# Reading a Nanobody Interface, One Swap at a Time

The target is a MarR-family transcriptional regulator from Bartonella, and the binder is a nanobody; both are numbered sequentially along the chains shown.

Target sequence: MKNANQSVLFIDLLFKVSRKLRNLLDARIREHGLTLARALTLSALKDQDDFFQKNLAEELGIEHATLVRLIDALEEQGLVVRNVAEDDRRAKRVTLTPEGRETVEEIEAYASELSRDVMSGIKETGIVGAMGVLQHIADAVEKEGHA

Starting nanobody, the first baseline: QVQLQESGGGLVQAGGSLRLSCAASERLSSFIAMGWFRQGPGKEREFAAAIRWSSGSTYYADSVKGRFTISRDNDKNTVYLQMNSLKPDDTAVYYCAASTRFGPFDNFKPEEVSYWGQGTQVTVSS

A model of the two together, with the target as the first chain:
């Protein structure tokens, strides 16, 4: 019977921790003149060299109109550029500028340092075990979405 | 309470060199970039050079490229501006600047500066 009660408590805790962690990251990134939404957008662009705007919104889990405003702000700052795809003039790709790449590297280094601080004192075996649990949940959620 | 203290200004003949220093009073981990702005007689304060603290990437105004070199010494919390081949047009008050904001810095603007030094006069005579 480490059963439905523990499972419910775990899921409730996961939601609470996720929200608290996002709020902390956003507050800290705002101290440096950016938002978490913009930082996540830059990180997504670093991980994949370019994106069609539609695909980027899906990757970030946000509305297309919201992404347009984020990209407008980042382009005005000189951190990204929009380019018309050569094979489809209606499709737009978003890529990092050299300044955007430097900026995301600094953001990710900052976030990595904060993550190490938050995770301080947790044994590696506990982290690996938790990652396994989270991956299992992710797979199960994916399966339920198709059923 | 962050204070930026410039030194190294003075009078020099055209073609000469000067090295400016700017020491920060606090640990620089909160600074993302530092740099130099200058203000000539009757002119607005303009960007001269900047350096990203972590990566060491450098940026220069077109008017100083090839003549000025910005560098940093992390152990001393100090940035330097080596100014070579000085011209009378380089005459200005030079201000140390620091930013705690994430980039960009290839067009570093006065509005993005978090802390200013008091300035040091550089005068280039013909």
């Amino acid at each position: 019977m480490k059963n439905a009660n523990q499972s419910v408590l775990f899921i409730d805790l996961l939601f609470k921790v996720s929200r608290k962690l996002r709020n902390l990251l956003d507050a800290r990134i705002r101290e440096h003149g950016l938002t978490l939404a913009r930082a996540l957008t830059l990180s997504a662009l670093k991980d994949q060299d370019d994106f069609f705007q539609k695909n980027l919104a899906e990757e970030l889990g946000i509305e297309h109109a919201t992404l347009v405003r984020l990209i407008d702000a980042l382009e005005e700052q000189g951190l990204v550029v929009r380019n018309v795809a050569e094979d489809d003039r209606r499709a737009k790709r978003v890529t990092l500028t050299p300044e955007g790449r430097e900026t995301v590297e600094e953001i990710e280094a900052y976030a990595s340092e904060l993550s190490r601080d938050v995770m301080s004192g947790i044994k590696e075996t506990g982290i690996v075990g938790a990652m396994g649990v989270l991956q299992h949940i992710a797979d199960a959620v994916e399966k339920e979405g198709h059923a | 309470q962050v204070q930026l203290q410039e030194s190294g200004g003075g009078l020099v003949q055209a073609g000469g060199s000067l090295r400016l220093s700017c020491a920060a009073s606090e640990r620089l981990s909160s600074f993302i970039a530092m740099g130099w702005f200058r203000q000539g007689p009757g002119k607005e304060r303009e960007f001269a050079a900047a350096i990203r603290w972590s990566s060491g990437s450098t940026y220069y105004a077109d008017s100083v490229k090839g003549r000025f070199t910005i560098s940093r010494d992390n152990d001393k919390n100090t940035v330097y501006l080596q100014m070579n081949s000085l011209k009378p047009d380089d005459t200005a008050v030079y201000y140390c600047a620091a930013s705690t904001r994430f980039g960009p810095f290839d067009n570093f603007k006065p509005e993005e500066v978090s802390y200013w030094g008091q300035g040091t006069q550089v005068t280039v005579s013909s």

No laboratory measurements lie behind what follows: the structures and the effects on binding are all computational predictions.

## CDR2 and CDR3 near target Glu99

The first variant makes four swaps at once: Tyr59Phe in CDR2, and Arg101Lys, Pro104Tyr and Phe105Gln in CDR3. The predicted effect on affinity is strongly detrimental, so the baseline stays as it was. In the baseline, Tyr59 hydrogen-bonds to target Glu99 and lies against it, Arg101 rests on target His32, Pro104 touches target Leu79 and Glu99, and the backbone of Phe105 hydrogen-bonds to Glu99. The variant has no reliable predicted placement, so its new contacts can't be read. Phe59 lacks the hydroxyl that tyrosine could offer Glu99, which may contribute, but four swaps made together can't be told apart.

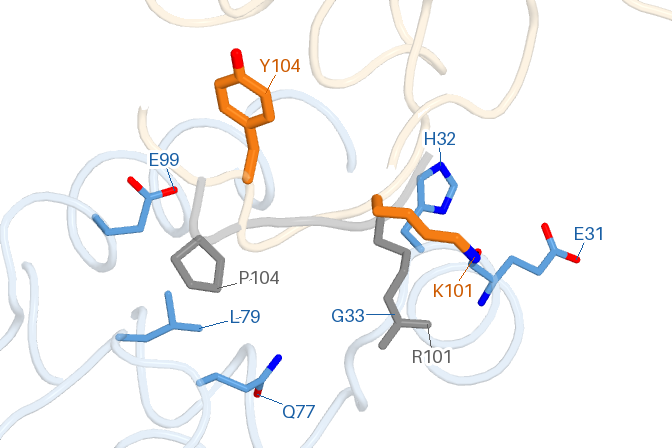
Arg101Lys and Pro104Tyr near target His32, Leu79 and Glu99, with the old side chains in gray, the new ones in orange and the target's residues in blue. The close-ups each come from a single predicted structure, whose polar contacts are dashed; the description keeps to bonds found in a majority of the models.

The next variant carries one swap, Ser114Asp, near the end of CDR3. With it, the binder is predicted to bind far worse than the baseline, which is kept. Ser114 has no lasting contact with the target in the baseline, and the variant's pose is too uncertain to show a new one. The swap does add a negative charge, but the contacts don't explain so large a predicted loss.

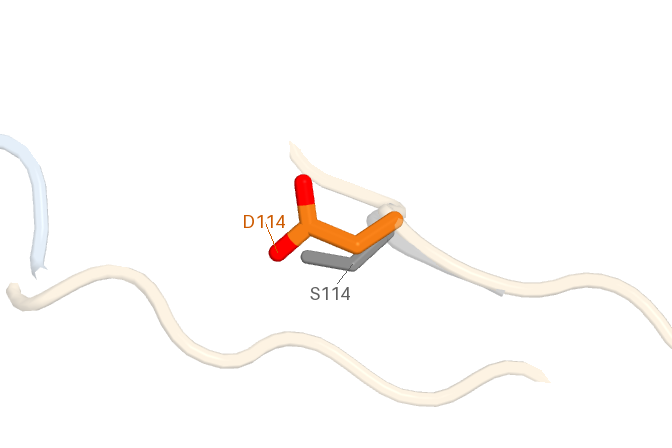
Ser114Asp laid onto the earlier design's pose, with no target residue close enough to be drawn.

## CDR1 and Phe102

Ser30Gly trims a small polar side chain in CDR1 down to a hydrogen. The swap is predicted to spare affinity, leaving it about the same, and it isn't carried forward. Ser30 only grazes target His32, and Gly30 doesn't hold even that contact. Little was at stake here, which probably explains the flat result.

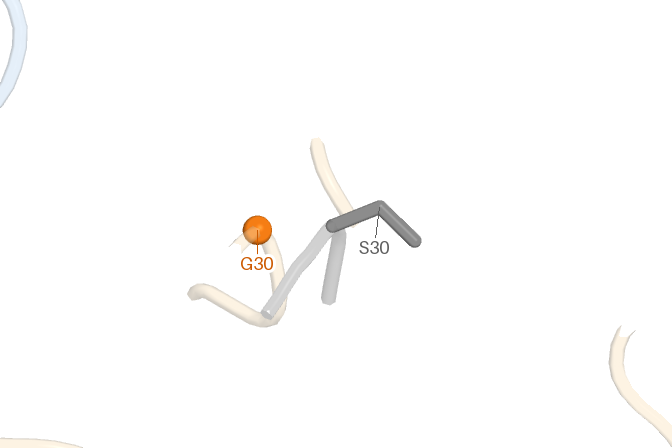
Ser30Gly in CDR1, with no target residue close enough to be drawn.

Phe102Tyr adds a single hydroxyl to an aromatic ring in CDR3. It is flagged for a large predicted loss of affinity, and the baseline stands. Phe102 has the broadest contact of any binder residue here: its side chain lies against target His32, Leu34, Glu106, Ile107 and Tyr110, while its backbone pairs with the backbone of His32. No trustworthy pose is predicted for Tyr102. One likely reason is that the added polar group sits poorly in a largely greasy contact.

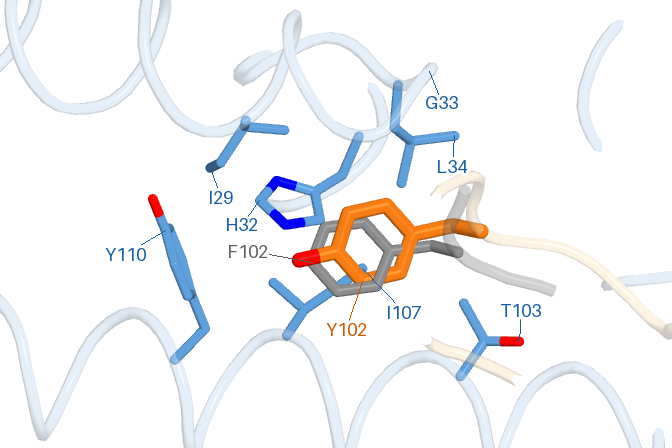
Phe102Tyr laid onto the earlier design's pose, near target His32, Leu34, Ile107 and Tyr110.

## Arg52 and the target's acidic helix

Arg52Lys, in CDR2, exchanges one positively charged side chain for another. On a quick computed pass it seems to hurt binding badly, so Arg52 stays. Arg52 forms salt bridges with target Glu99 and Glu106 and also lies against Glu102. The variant's placement is unresolved, so it isn't known which of these lysine would keep. Charge alone evidently doesn't satisfy the prediction; arginine's larger charged group may be better suited to serving several glutamates at once.

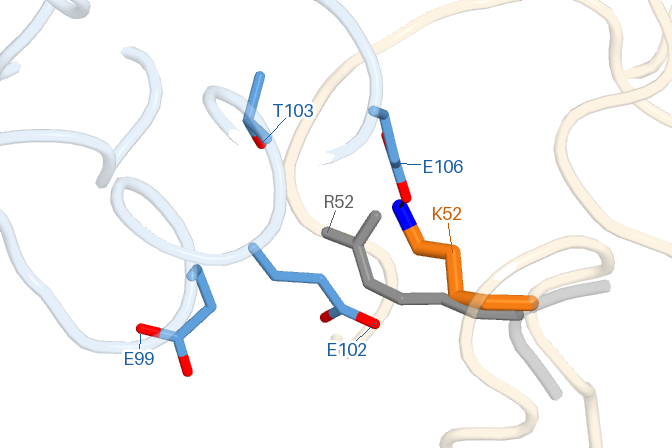
Arg52Lys beside target Glu99, Glu102, Thr103 and Glu106.

The next variant combines Ile32Leu in CDR1 with Thr100Asp, Phe102Val and Gly103Pro in CDR3. The predicted effect on affinity is again strongly detrimental, and none of the four is kept. Ile32, Thr100 and Gly103 make only light contact in the baseline: Ile32 with target His32 and Glu106, Thr100 with His32, and Gly103 with Leu79 and Thr103. Phe102 makes far more. Valine is greasy but smaller and not aromatic, so it would probably cover less of that surface. The pose is unsettled, however, and the swaps can't be separated.

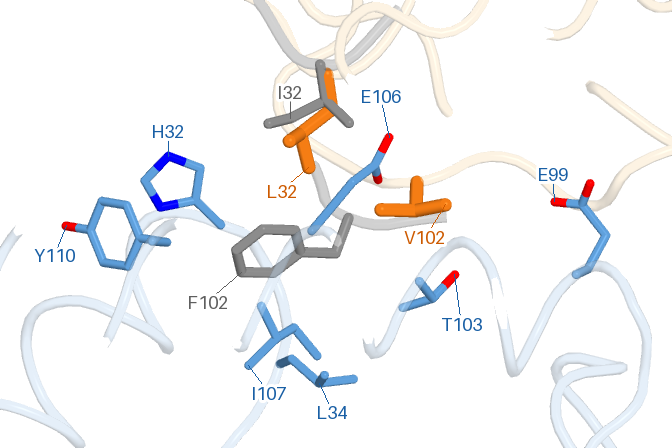
Ile32Leu and Phe102Val laid onto the earlier design's pose, near target His32, Leu34, Glu106 and Tyr110.

## Positions 105 and 100 of CDR3

Phe105Tyr keeps the aromatic ring and adds a hydroxyl. Carrying it, the binder is predicted to bind better than the baseline, so Tyr105 is carried forward into a new one. The backbone of residue 105 hydrogen-bonds to target Glu99 both before and after. The change in contacts appears nearby, where the backbone of the binder's Gly103 gains a hydrogen bond to target Thr103. That bond may account for part of the predicted gain.

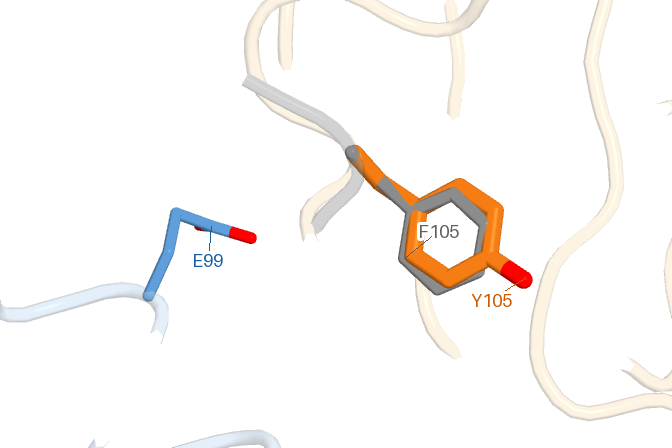
Phe105Tyr beside target Glu99.

Thr100Ile, tried on this new baseline, replaces a small polar side chain with a greasy one. The swap is predicted to compromise affinity severely, and Thr100 remains. Threonine only brushes target His32, and the variant yields no dependable pose. The loss of a polar group may matter, but so light a contact doesn't explain the size of the effect.

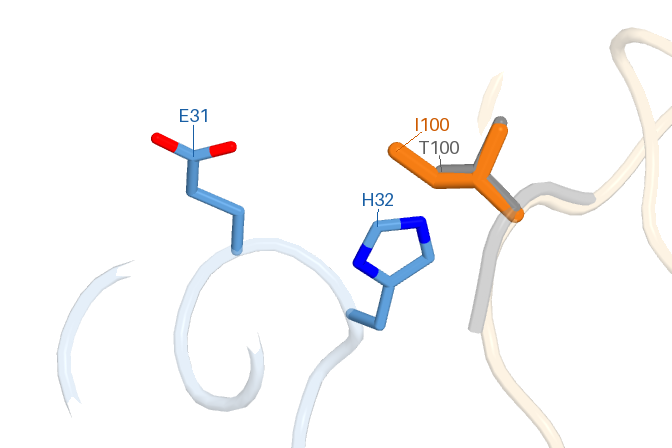
Thr100Ile laid onto the earlier design's pose, near target Glu31 and His32.

## CDR2 and CDR3 changed together

The next variant makes two swaps in CDR2, Ser57Gly and Tyr59Thr, and two in CDR3, Arg101Phe and Phe102Trp. It is flagged for a large predicted loss of affinity, and the baseline is unchanged. Ser57 hydrogen-bonds to target Glu102, Tyr59 bonds to and lies against Glu99, Arg101 lightly touches His32 and Gly33, and Phe102 fills its broad contact. The new arrangement can't be read from the prediction. Glycine has no side chain to offer Glu102, and tryptophan is bulkier than phenylalanine; either could contribute, but neither is isolated.

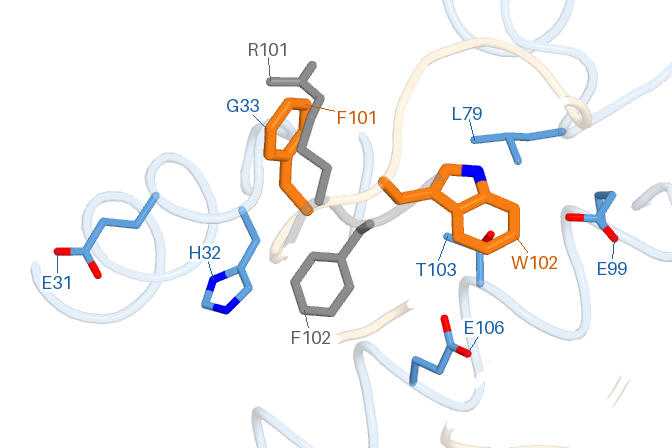
Arg101Phe and Phe102Trp laid onto the earlier design's pose, near target His32, Gly33 and Glu106.

Ile32Lys, Ser54His, Thr100Asn and Tyr105Arg come next, spread over all three loops. A quick computed pass suggests they hurt binding badly, and all four are dropped. In the current baseline Ile32 lies against target Glu106, Ser54 has no stable contact, Thr100 brushes His32, and the backbone of Tyr105 bonds to Glu99. Lysine and arginine might look attractive beside glutamates, yet the prediction finds no firm pose. The contacts don't show which swap is to blame.

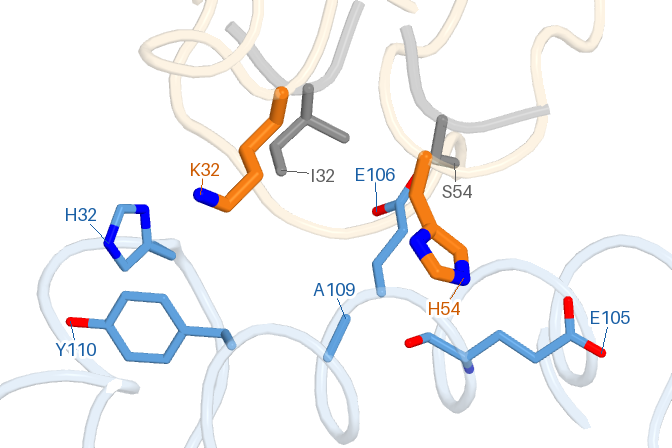
Ile32Lys and Ser54His near target His32, Glu106 and Tyr110.

Another variant pairs Ser55Tyr and Ser57Gly in CDR2 with Arg101Met and Asp106Gly in CDR3. The predicted effect on affinity is strongly detrimental, and the baseline holds. Ser55 and Ser57 each hydrogen-bond to target Glu102, Arg101 lightly touches His32 and Gly33, and Asp106 lies against Glu99 despite their matching negative charges. Asp106Gly removes that repulsion, but any benefit is not enough to rescue the set. Losing the Ser57 hydroxyl may hurt; without a dependable pose, the shares can't be divided.

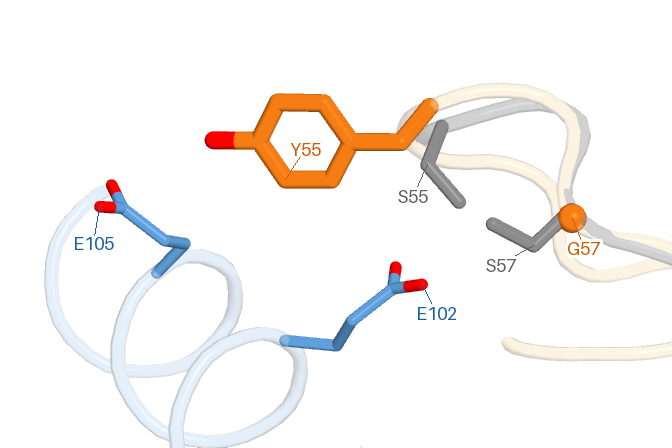
Ser55Tyr and Ser57Gly laid onto the earlier design's pose, near target Glu102 and Glu105.

## CDR3 from Thr100 to Tyr105

Pro104Ala shrinks a side chain in CDR3. Carrying it, the binder is predicted to bind worse than the baseline, though not drastically so, and Pro104 stays. Proline touches target Leu79 and Glu99, whereas alanine keeps only Glu99. Less greasy surface against Leu79 is a plausible reason.

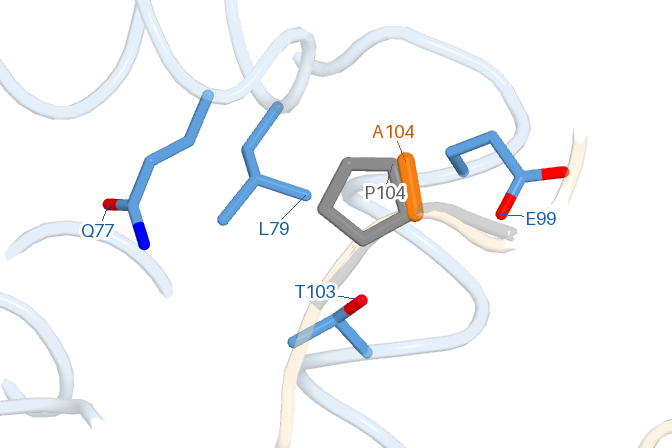
Pro104Ala near target Gln77, Leu79, Glu99 and Thr103.

Tyr105Ile removes the aromatic ring and hydroxyl but leaves a greasy side chain. The swap is predicted to compromise affinity severely, so Tyr105 is retained. The backbone hydrogen bond to target Glu99 survives, so that bond alone can't account for the drop. The result points towards the side chain, perhaps its aromatic character.

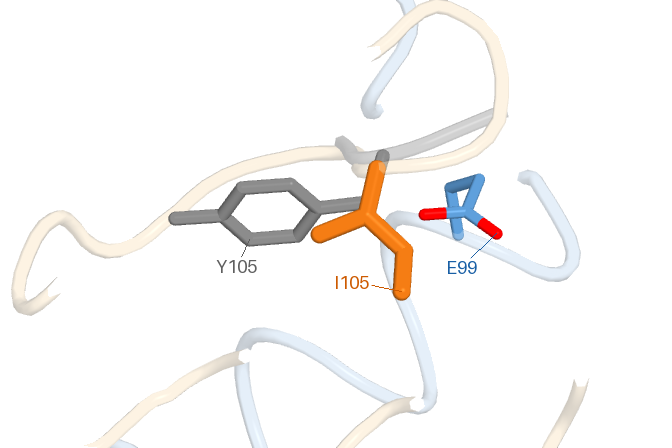
Tyr105Ile beside target Glu99.

Thr100Leu puts another greasy side chain at position 100. It is flagged for a large predicted loss of affinity, and threonine stays. Here the new contacts are visible: the backbone of Leu100 gains a hydrogen bond to target His32, while Gly103 loses its backbone bond to target Thr103. The gain evidently doesn't make up for the change, and the lost bond may be part of the cost.

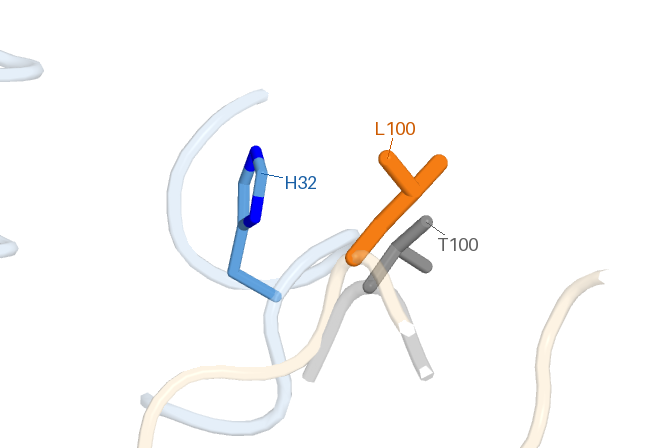
Thr100Leu near target His32.

Phe102Thr replaces the large ring with a small, polar side chain. On a quick computed pass it seems to hurt binding badly, and Phe102 is kept. Threonine can't offer the same greasy, aromatic surface to target Leu34, Ile107 and Tyr110, which likely explains the loss, although no reliable pose shows what remains.

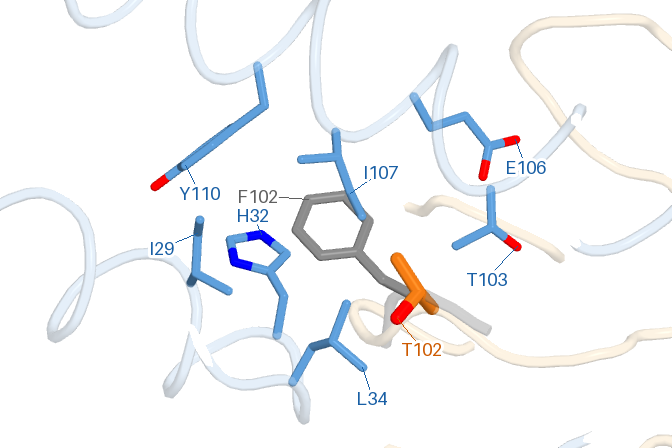
Phe102Thr laid onto the earlier design's pose, near target His32, Leu34, Glu106 and Tyr110.

## Positions 34, 53, 104 and 106

This variant joins Met34Val in CDR1, Trp53Ser in CDR2, and Pro104Ala and Asp106Glu in CDR3. The predicted effect on affinity is beneficial, and all four swaps are carried forward. Residues 34 and 53 have no lasting target contact before or after. Ala104 gives up Leu79 but touches target Gly78 and Glu99. Glu106 keeps the unfavorable like charge near Glu99, yet its backbone now hydrogen-bonds to that residue, which may help. Pro104Ala was predicted to be harmful alone, so its partners or the changed setting probably offset it; no single swap can claim the gain.

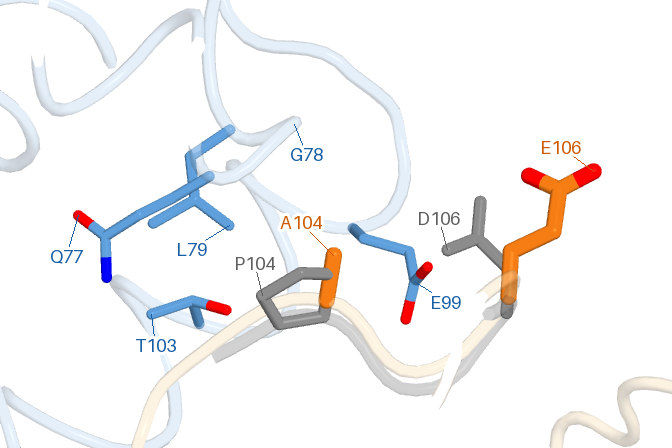
Pro104Ala and Asp106Glu near target Gly78, Leu79, Glu99 and Thr103.

## The whole interface

That last variant is the overall best, predicted to bind far better than the starting nanobody. It carries Met34Val, Trp53Ser, Pro104Ala, Phe105Tyr and Asp106Glu. In its model, Arg52 reaches target Glu99, Glu102, Glu106 and Thr103, and Ser54 hydrogen-bonds to Glu106.

Final nanobody: QVQLQESGGGLVQAGGSLRLSCAASERLSSFIAVGWFRQGPGKEREFAAAIRSSSGSTYYADSVKGRFTISRDNDKNTVYLQMNSLKPDDTAVYYCAASTRFGAYENFKPEEVSYWGQGTQVTVSS

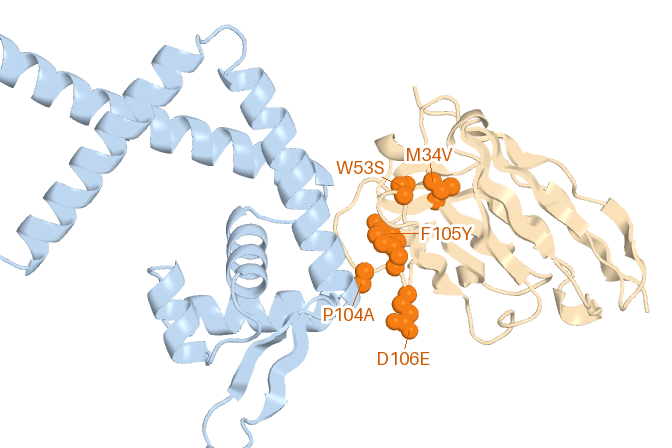
The whole final complex, with the target in pale blue, the binder in pale orange and the side chains that differ from the start as orange spheres.

## What this target wants from a binder

The predictions favor a greasy aromatic anchor in CDR3 beside a polar, positively charged CDR2. At position 102, phenylalanine is the choice to keep: tyrosine and threonine each fail alone, and valine and tryptophan fail in combinations. At position 52, arginine suits the cluster of target glutamates, and lysine isn't an adequate substitute.

Around that core, Ser55, Ser57 and Tyr59 supply hydrogen bonds to target Glu102 and Glu99. Keeping them is sensible, though their swaps were only tested in groups. Position 105 favors tyrosine over phenylalanine, and strongly over isoleucine. Position 100 favors threonine over isoleucine or leucine; aspartate and asparagine there appeared only in losing combinations.

Some advice is less certain. Alanine at 104 looks harmful alone but acceptable alongside the final set, and glutamate at 106 is supported only within that set. Position 30 tolerates glycine. Aspartate at 114 is best avoided, even though the contacts don't say why. The broader caution is to judge a swap by more than its charge or a single hydrogen bond: Arg52Lys keeps the charge and Tyr105Ile keeps the backbone bond, yet both are predicted to weaken binding greatly.